# Editing an antibody Fv against a MerR-like HTH DNA binding protein

The surface covered on the target, a MerR-like HTH DNA binding protein, spanned several helices and their adjoining loops. All structures and outcomes here were computed, so every change in binding is a prediction rather than a measurement.

Target sequence: MKQTTLPAEDDTFIRPAEAAKLVGVNVRTLARWEDSGRLTAHRTAGGKRRYRRGDIIALITAQPA

Starting design: VH: QVQLVQSGAEVKKPGSSVKVSCKASGGSINDFYISWVRQAPGQGLEWMGWINPLISLANYAQKFQGRVIITADESSNTAYMELNSLKSEDTAVYYCAKRPNYDDEGFGDDSHGALDIWGQGTMVTVSS VL: DIVLTQTPLSLPVSLGDQASISCRSSQSLLDDLGDTFFHWYLQKPGQSPKLLIYKVSNRASGVPDRFSGSGSGTDFTLKISRVEAEDLGVYFCSQGLSMVSLTFGAGTKLELK

In silico complex, binder last:
Amino acid sequence: MKQTTLPAEDDTFIRPAEAAKLVGVNVRTLARWEDSGRLTAHRTAGGKRRYRRGDIIALITAQPA
Amino acid sequence: QVQLVQSGAEVKKPGSSVKVSCKASGGSINDFYISWVRQAPGQGLEWMGWINPLISLANYAQKFQGRVIITADESSNTAYMELNSLKSEDTAVYYCAKRPNYDDEGFGDDSHGALDIWGQGTMVTVSS
Amino acid sequence: DIVLTQTPLSLPVSLGDQASISCRSSQSLLDDLGDTFFHWYLQKPGQSPKLLIYKVSNRASGVPDRFSGSGSGTDFTLKISRVEAEDLGVYFCSQGLSMVSLTFGAGTKLELK
């Protein structure tokens, strides 16, 4: 298994467009994953959607052996 | 339109390593995943792994884990696949191929696993 | 791991024939959102593979409408309504359900009788 040496920024929160780019999907797909429970969205004080970067990376990372 | 151009053919001895390059043009490699797929003579396609160049995150097929290293260099817009401890069974054409850009407005929904643009292939021959 | 089984492995045809190629997956490729991550590629002699059909039935850019894909869950079919010389080559099915890995079928060679 290739070891993931992800940056210490996994606890940062990113906007939907950045998350979509990281995963390689449309933002609509991220919303559908949120609806299905695969992904948790967080909200700013103004109600805007944010994703924890580590949660996004986990969607594309191979499971530990 | 993105194009992927690979390095030239290589002849290698068993036990050595090979590093194949895949240079993108017409777009930034940070905008799409790159997969490496090989094809032994007369055989089918075998996926080796992918890289997300934006975050330098690679994932490998279990068969190649420990022997393959996939990297990318943003400044040269180039991805690389290095295969170590070569054996005669590693004789194959090695392809790089990309996933569709995530921000392609004409694409619609995602196309997980689809590879829309392929490099021309690099023949690697491993012989004594 | 998901295994894709293609049939037949070789399909001899005459030009103008209808051709049908099957691919079966060891598990459903339908995700919980209703998307099916199954694709077809064509590799013409001496060339790289090219994306032909993505997500079961969507033709890639430039692919003639004589190609059609269908199927659901575990069973998928590629049809060519009238085979032309430029259609000869090896057809591969592929899946990407997990987002983490890809697999290919063994290929079906479409060739002249």

Numbering runs sequentially along each chain, without an antibody scheme. Binder residues carry VH or VL; all others belong to the target.

## VL L97K and VL V100N

Both edits fell in CDR-L3, whose original contacts were unknown because the starting design could not be placed reliably. Predicted affinity improved over the start, and this variant became the current lead.

VL N100 hydrogen-bonded to the backbone of T61 and A62 and rested against T61, while VL K97 found no lasting partner. An amide plausibly suited the exposed backbone better than valine, though neither edit was tested alone.

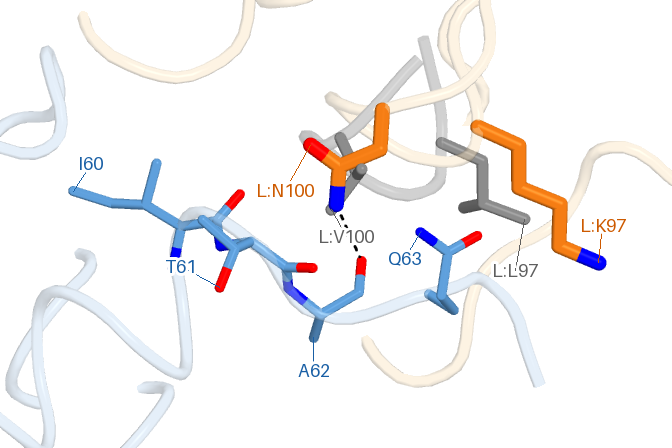
VL V100N and VL L97K are shown with target T61 and A62, with old side chains gray, new ones orange and target residues blue. Only one of the repeated predictions is pictured each time, with dashes for its possible hydrogen bonds; the description keeps to bonds found in a majority of the models.

## VH N52L, VH S56D, VH N59W and VH D110N

In CDR-H2, VH N52 had hydrogen-bonded to the L22 backbone, while VH S56 and VH N59 lacked stable contacts. VH D110 in CDR-H3 had grazed T29. The modelled interface was far more stable after these edits, and all were carried forward.

VH L52 packed against L22, VH W59 against T61 and Q63, and VH N110 against T29; VH D56 only brushed Q3 and T4. The added packing probably outweighed the loss of contacts from VH W50 to I60 and VH L57 to I57.

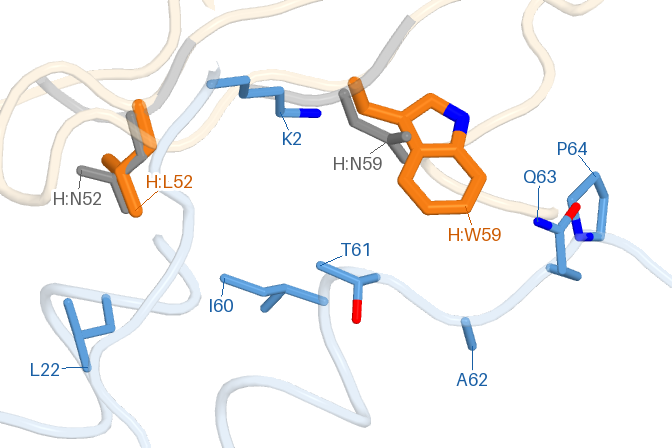
VH N59W and VH N52L are shown with target L22, T61 and Q63.

## VH W59N, VH N110S, VL D32S and VL N100V

VH W59 had covered T61 and Q63, and VH N110 had touched T29. VL D32 in CDR-L1 had bonded to S36 and paired with R38, while VL N100 now bonded to the I60 and A62 backbone. For this binder, the combination was predicted to hinder binding severely, and it was dropped.

No reliable pose emerged, so the damage could not be traced to any one edit.

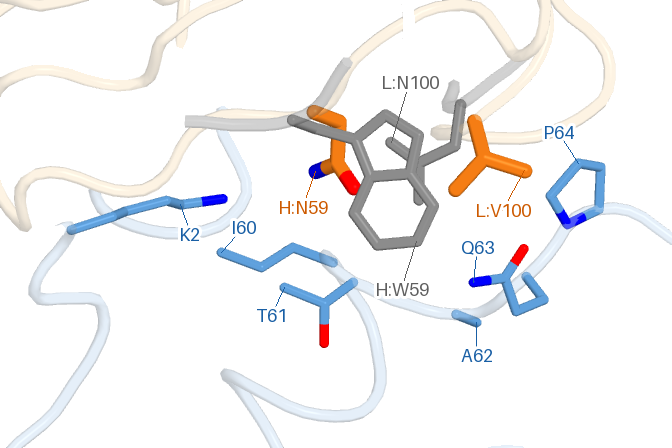
VL N100V and VH W59N are overlaid on the earlier pose beside target I60 through P64.

## VH F32N, VH Y33F, VL L33D and VL N100T

In CDR-H1, VH F32 had no regular partner, while VH Y33 bonded to the L22 backbone and lay against V23. VL L33 had contacted R32 and W33, and VL N100 the I60 and A62 backbone. Against the target, this variant performed far worse in prediction than the current lead.

The pose shifted. VL D33 gained bonds to W33 and R38, but VH F33 disengaged and VL T100 merely packed against T61. Losing the tyrosine hydroxyl and asparagine amide may have released the hold on the target's backbone.

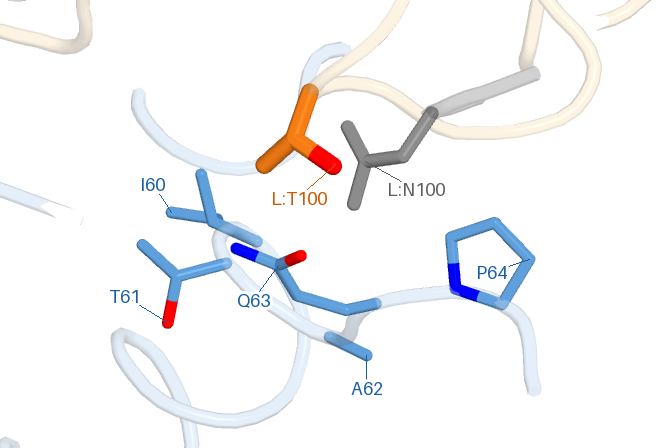
VL N100T is shown beside target I60, T61 and A62.

## VH A114L

This CDR-H3 alanine had made no sustained contact. The edit appeared to improve predicted binding and was kept.

The leucine made none either, but VH Y102 gained packing with A20 and G24 while losing it with N26. The larger side chain may have adjusted the loop indirectly.

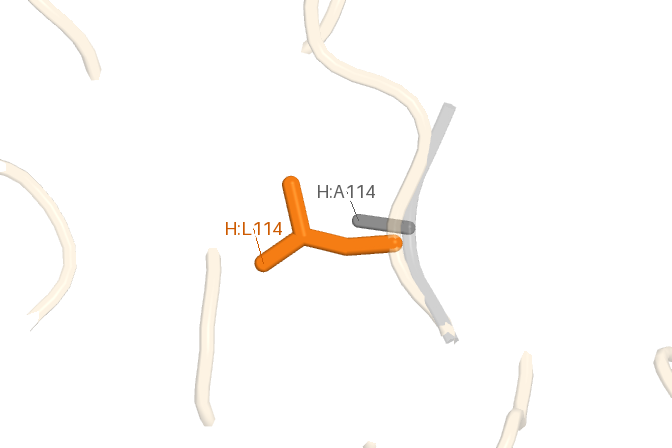
VH A114L is shown with no target residue close enough to draw.

## VH Y33W, VH Y102V, VH D109Y and VL S98V

VH Y33 had engaged L22 and V23, and VL S98 had touched P64. In CDR-H3, VH Y102 had contacted A20, K21, G24 and N26, while VH D109 salt-bridged to R28 and R32 and met N26 and T29. Computed affinity declined sharply from the current lead.

VH W33, VH V102 and VL V98 all still packed against the target, but VH W33 lacked the L22 hydrogen bond and VH Y109 only skimmed G24. Removing a carboxylate from beside the arginines was a likely contributor.

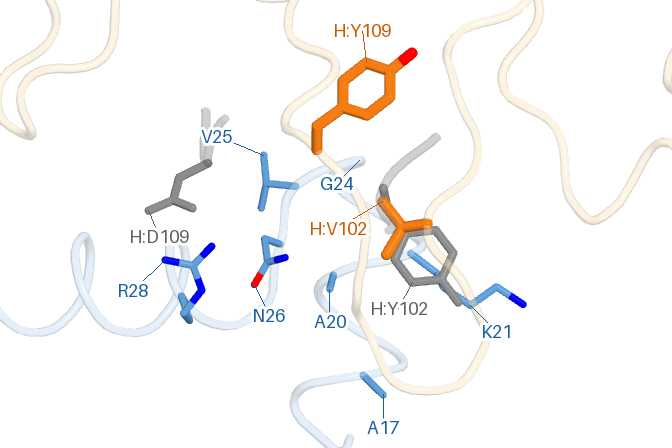
VH Y102V and VH D109Y are shown with target A20, K21, G24 and R28.

## VH L57H

This CDR-H2 leucine had nestled against Q3, I60 and T61. The modelled interface was far less stable after the edit, so leucine stayed.

The variant could not be placed with confidence. A more polar, rigid imidazole probably fitted poorly against the aliphatic surface around I60.

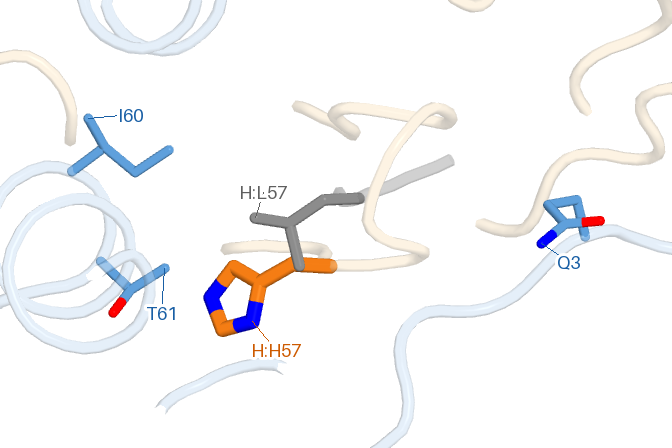
VH L57H is shown with target Q3, I60 and T61.

## VL G96S

This CDR-L3 glycine had no persistent contact. For this binder, serine was predicted to help binding, and it joined the current lead.

VL S96 also lacked a target partner. Elsewhere, VH N110 gained hydrogen bonds to T29 and W33, while VH D109 released T29 and VL L33 released W33. Serine may have restricted loop flexibility, but the contacts did not establish a cause.

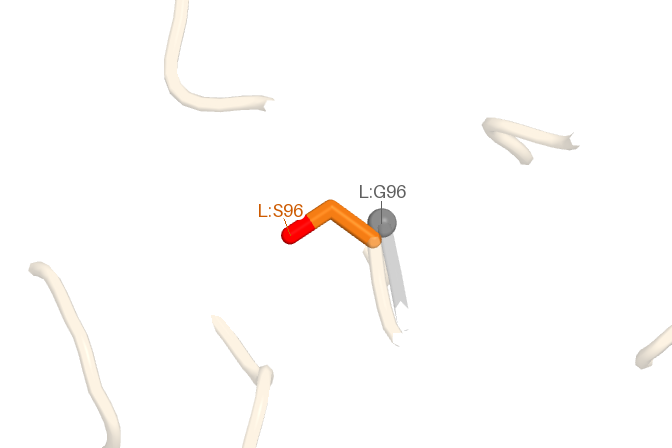
VL G96S is shown with no target residue within drawing range.

## VL D31S

This CDR-L1 aspartate had formed a salt bridge with R38. Against the target, the variant was predicted to perform far worse than the current lead.

Serine held no contact, and VH N110 lost its hydrogen bonds, although VH D109 and VL L33 recovered some interactions. The charge pair probably helped position the surrounding interface.

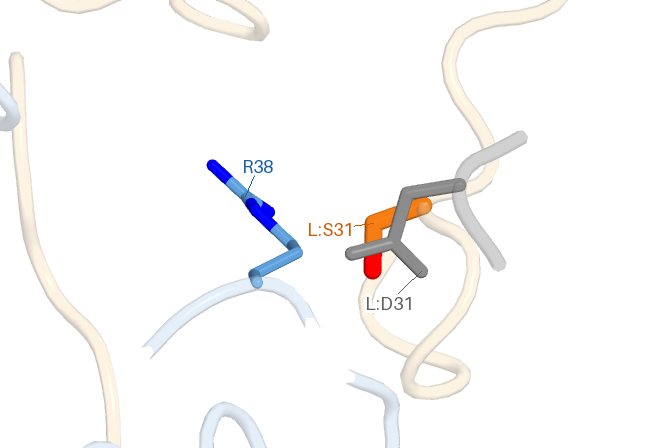
VL D31S is shown beside target R38.

## VH S111G

This CDR-H3 serine had lightly brushed G24 and V25. The edit appeared to impair modelled binding and was not kept.

Glycine made no stable contact. VH D109 traded its N26 hydrogen bond for one to T29, and VH H112 came away from W33, perhaps reflecting a looser loop.

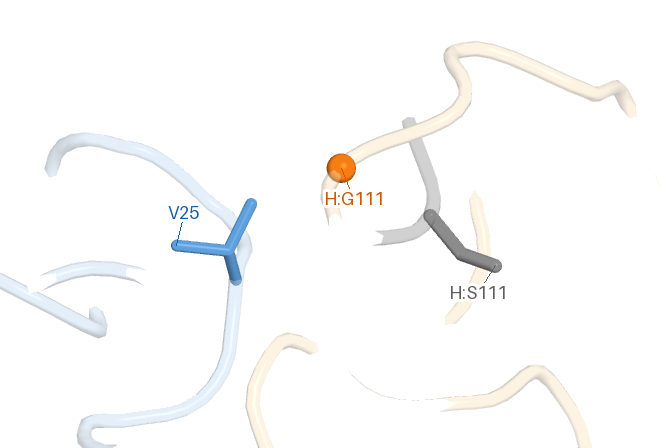
VH S111G is shown beside target V25.

## VH D31S, VH E105R, VH G108N and VL D35L

VH D31 in CDR-H1 had paired with K21, and VH E105 in CDR-H3 with R28. VH G108 had grazed N26, and VL D35 had grazed R32. Predicted affinity fell far below that of the current lead.

There was no trustworthy pose to inspect. Removing acids and adding arginine near a basic surface plausibly spoiled the charge match.

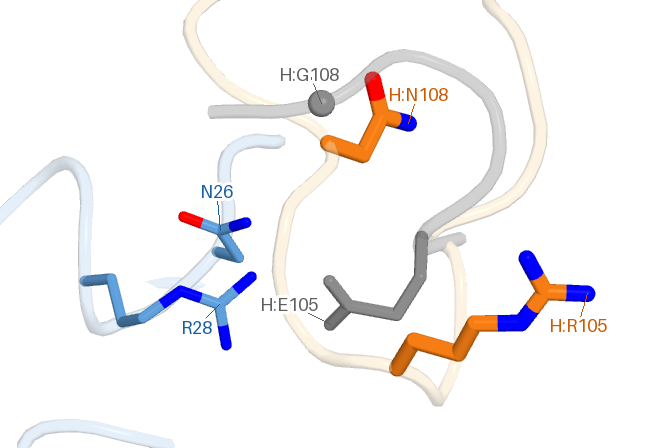
VH E105R and VH G108N are overlaid on the earlier pose near target N26 and R28.

## VH Y33R and VH Y102Q

VH Y33 had bonded to the L22 backbone and packed against L22 and V23. VH Y102 had covered A20, K21, G24 and V25, with a backbone bond to N26. The computed interface was much less stable, and both tyrosines stayed.

VH Q102 preserved those contacts, whereas VH R33 bonded to the L22 and V23 backbone without the packing. The bond from VH N110 to W33 and the bridge from VL D31 to R38 also vanished. Aromatic bulk may have mattered at either position.

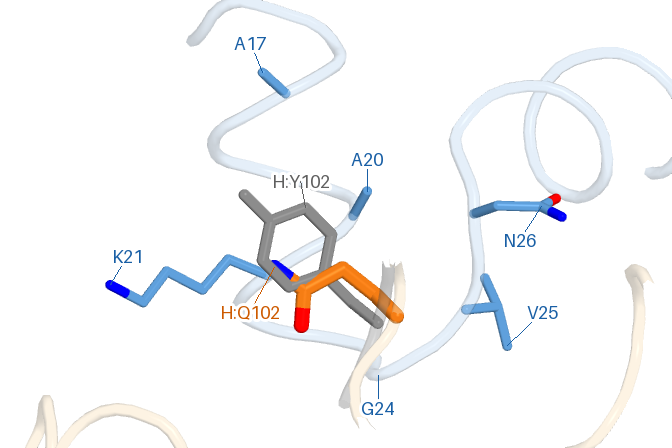
VH Y102Q is shown with target A20, K21 and G24 through N26.

## VH W59S, VH E105L, VH G108N and VH D109G

VH W59 had lain over T61 and Q63. Both acids had paired with R28, with VH D109 also bonding to N26, which VH G108 skimmed. For this binder, the edits were expected to hinder binding greatly and were discarded.

The pose was too uncertain to assign contacts. Losing both charge pairing and the large ring was a plausible cause.

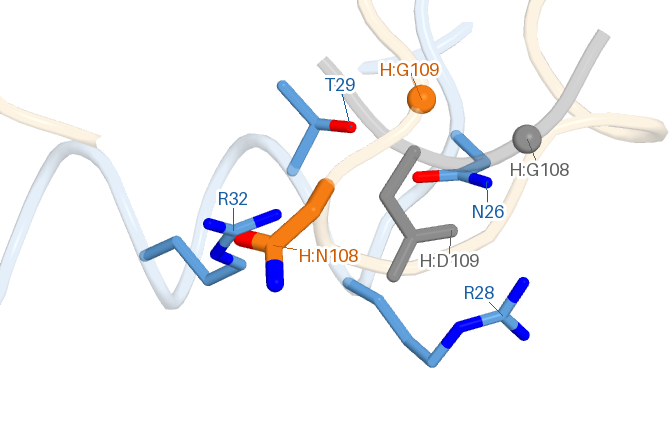
VH D109G and VH G108N are overlaid on the earlier pose near target N26, R28, T29 and R32.

## VH W59N

This edit restored the starting asparagine where tryptophan had covered T61 and Q63. Against the target, the variant performed worse in prediction than the current lead.

VH N59 hydrogen-bonded to Q63 but lost the packing. This isolated reversal suggested that the broad ring was worth more here than a polar bond.

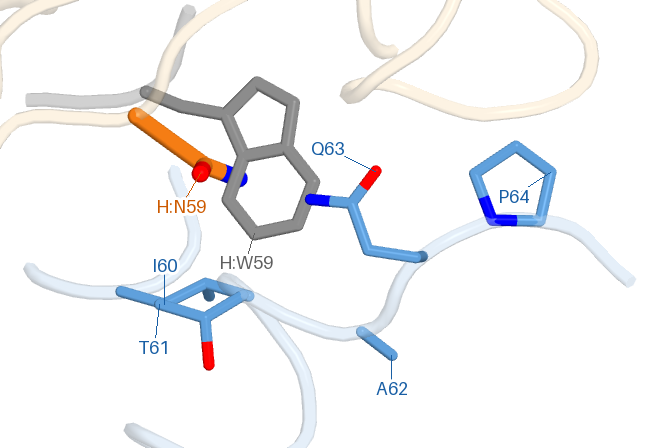
VH W59N is shown with target T61 and Q63.

## VH Y33A, VL K97L, VL M99R and VL N100V

VH Y33 had held L22 and V23. In CDR-L3, VL K97 had no consistent contact, VL M99 had brushed V23, and VL N100 had bonded to the I60 and A62 backbone. The edits appeared to impair predicted binding heavily and were dropped.

VL R99 reached V23 and I60, but VH A33 lost contact and VL V100 offered only packing against T61 and Q63. The new contacts apparently could not replace those lost.

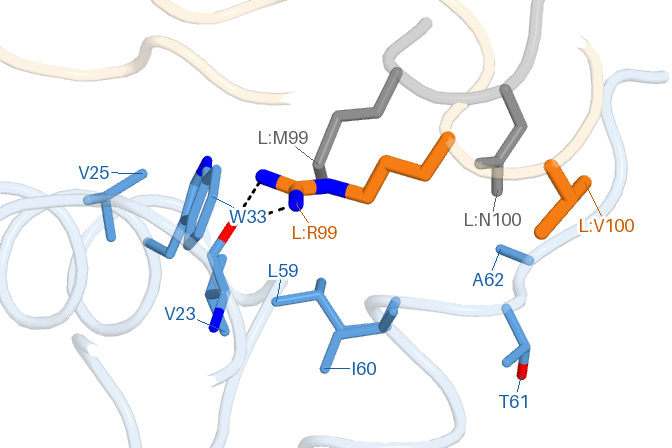
VL N100V and VL M99R are shown with target V23, I60, T61 and A62.

## The accumulated edits

The best design was the VL G96S variant, which also carried VL L97K, VL V100N, VH N52L, VH S56D, VH N59W, VH D110N and VH A114L. Its interface was confidently modelled, and its predicted binding far exceeded that of the start.

Final design: VH: QVQLVQSGAEVKKPGSSVKVSCKASGGSINDFYISWVRQAPGQGLEWMGWILPLIDLAWYAQKFQGRVIITADESSNTAYMELNSLKSEDTAVYYCAKRPNYDDEGFGDNSHGLLDIWGQGTMVTVSS VL: DIVLTQTPLSLPVSLGDQASISCRSSQSLLDDLGDTFFHWYLQKPGQSPKLLIYKVSNRASGVPDRFSGSGSGTDFTLKISRVEAEDLGVYFCSQSKSMNSLTFGAGTKLELK

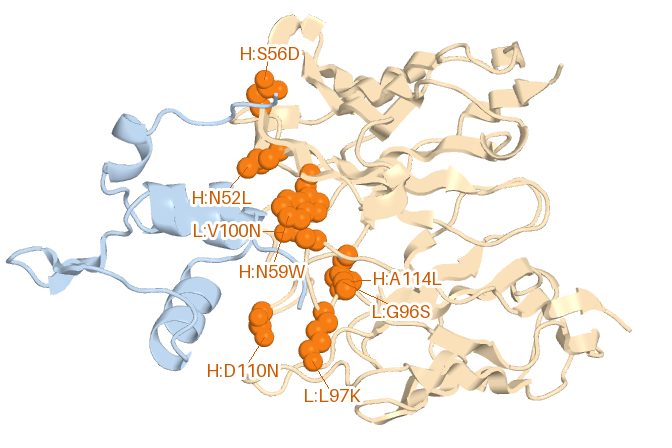
The whole final complex is shown with the target pale blue, the binder pale orange and side chains that differ from the start as orange spheres.

The predictions favored acids facing the target's basic residues: VL D31 and VL D32 at R38, VH E105 and VH D109 at R28, and VH D31 at K21. Of these, only VL D31 was tested alone. They also favored nonpolar packing from VH L57 and VH W59 around I60, T61 and Q63, each supported by a single edit.

Grouped edits pointed less directly to VH Y33 and VL N100 for side-chain hydrogen bonds to the target's backbone, and to VH Y102 for packing. VH L114, VH S111 and VL S96 were preferred despite little direct contact. The changes to avoid, by these predictions, were neutralizing the acids, making the CDR-H2 packing residues more polar, removing the groups that bonded to backbone, and placing glycine at VH position 111.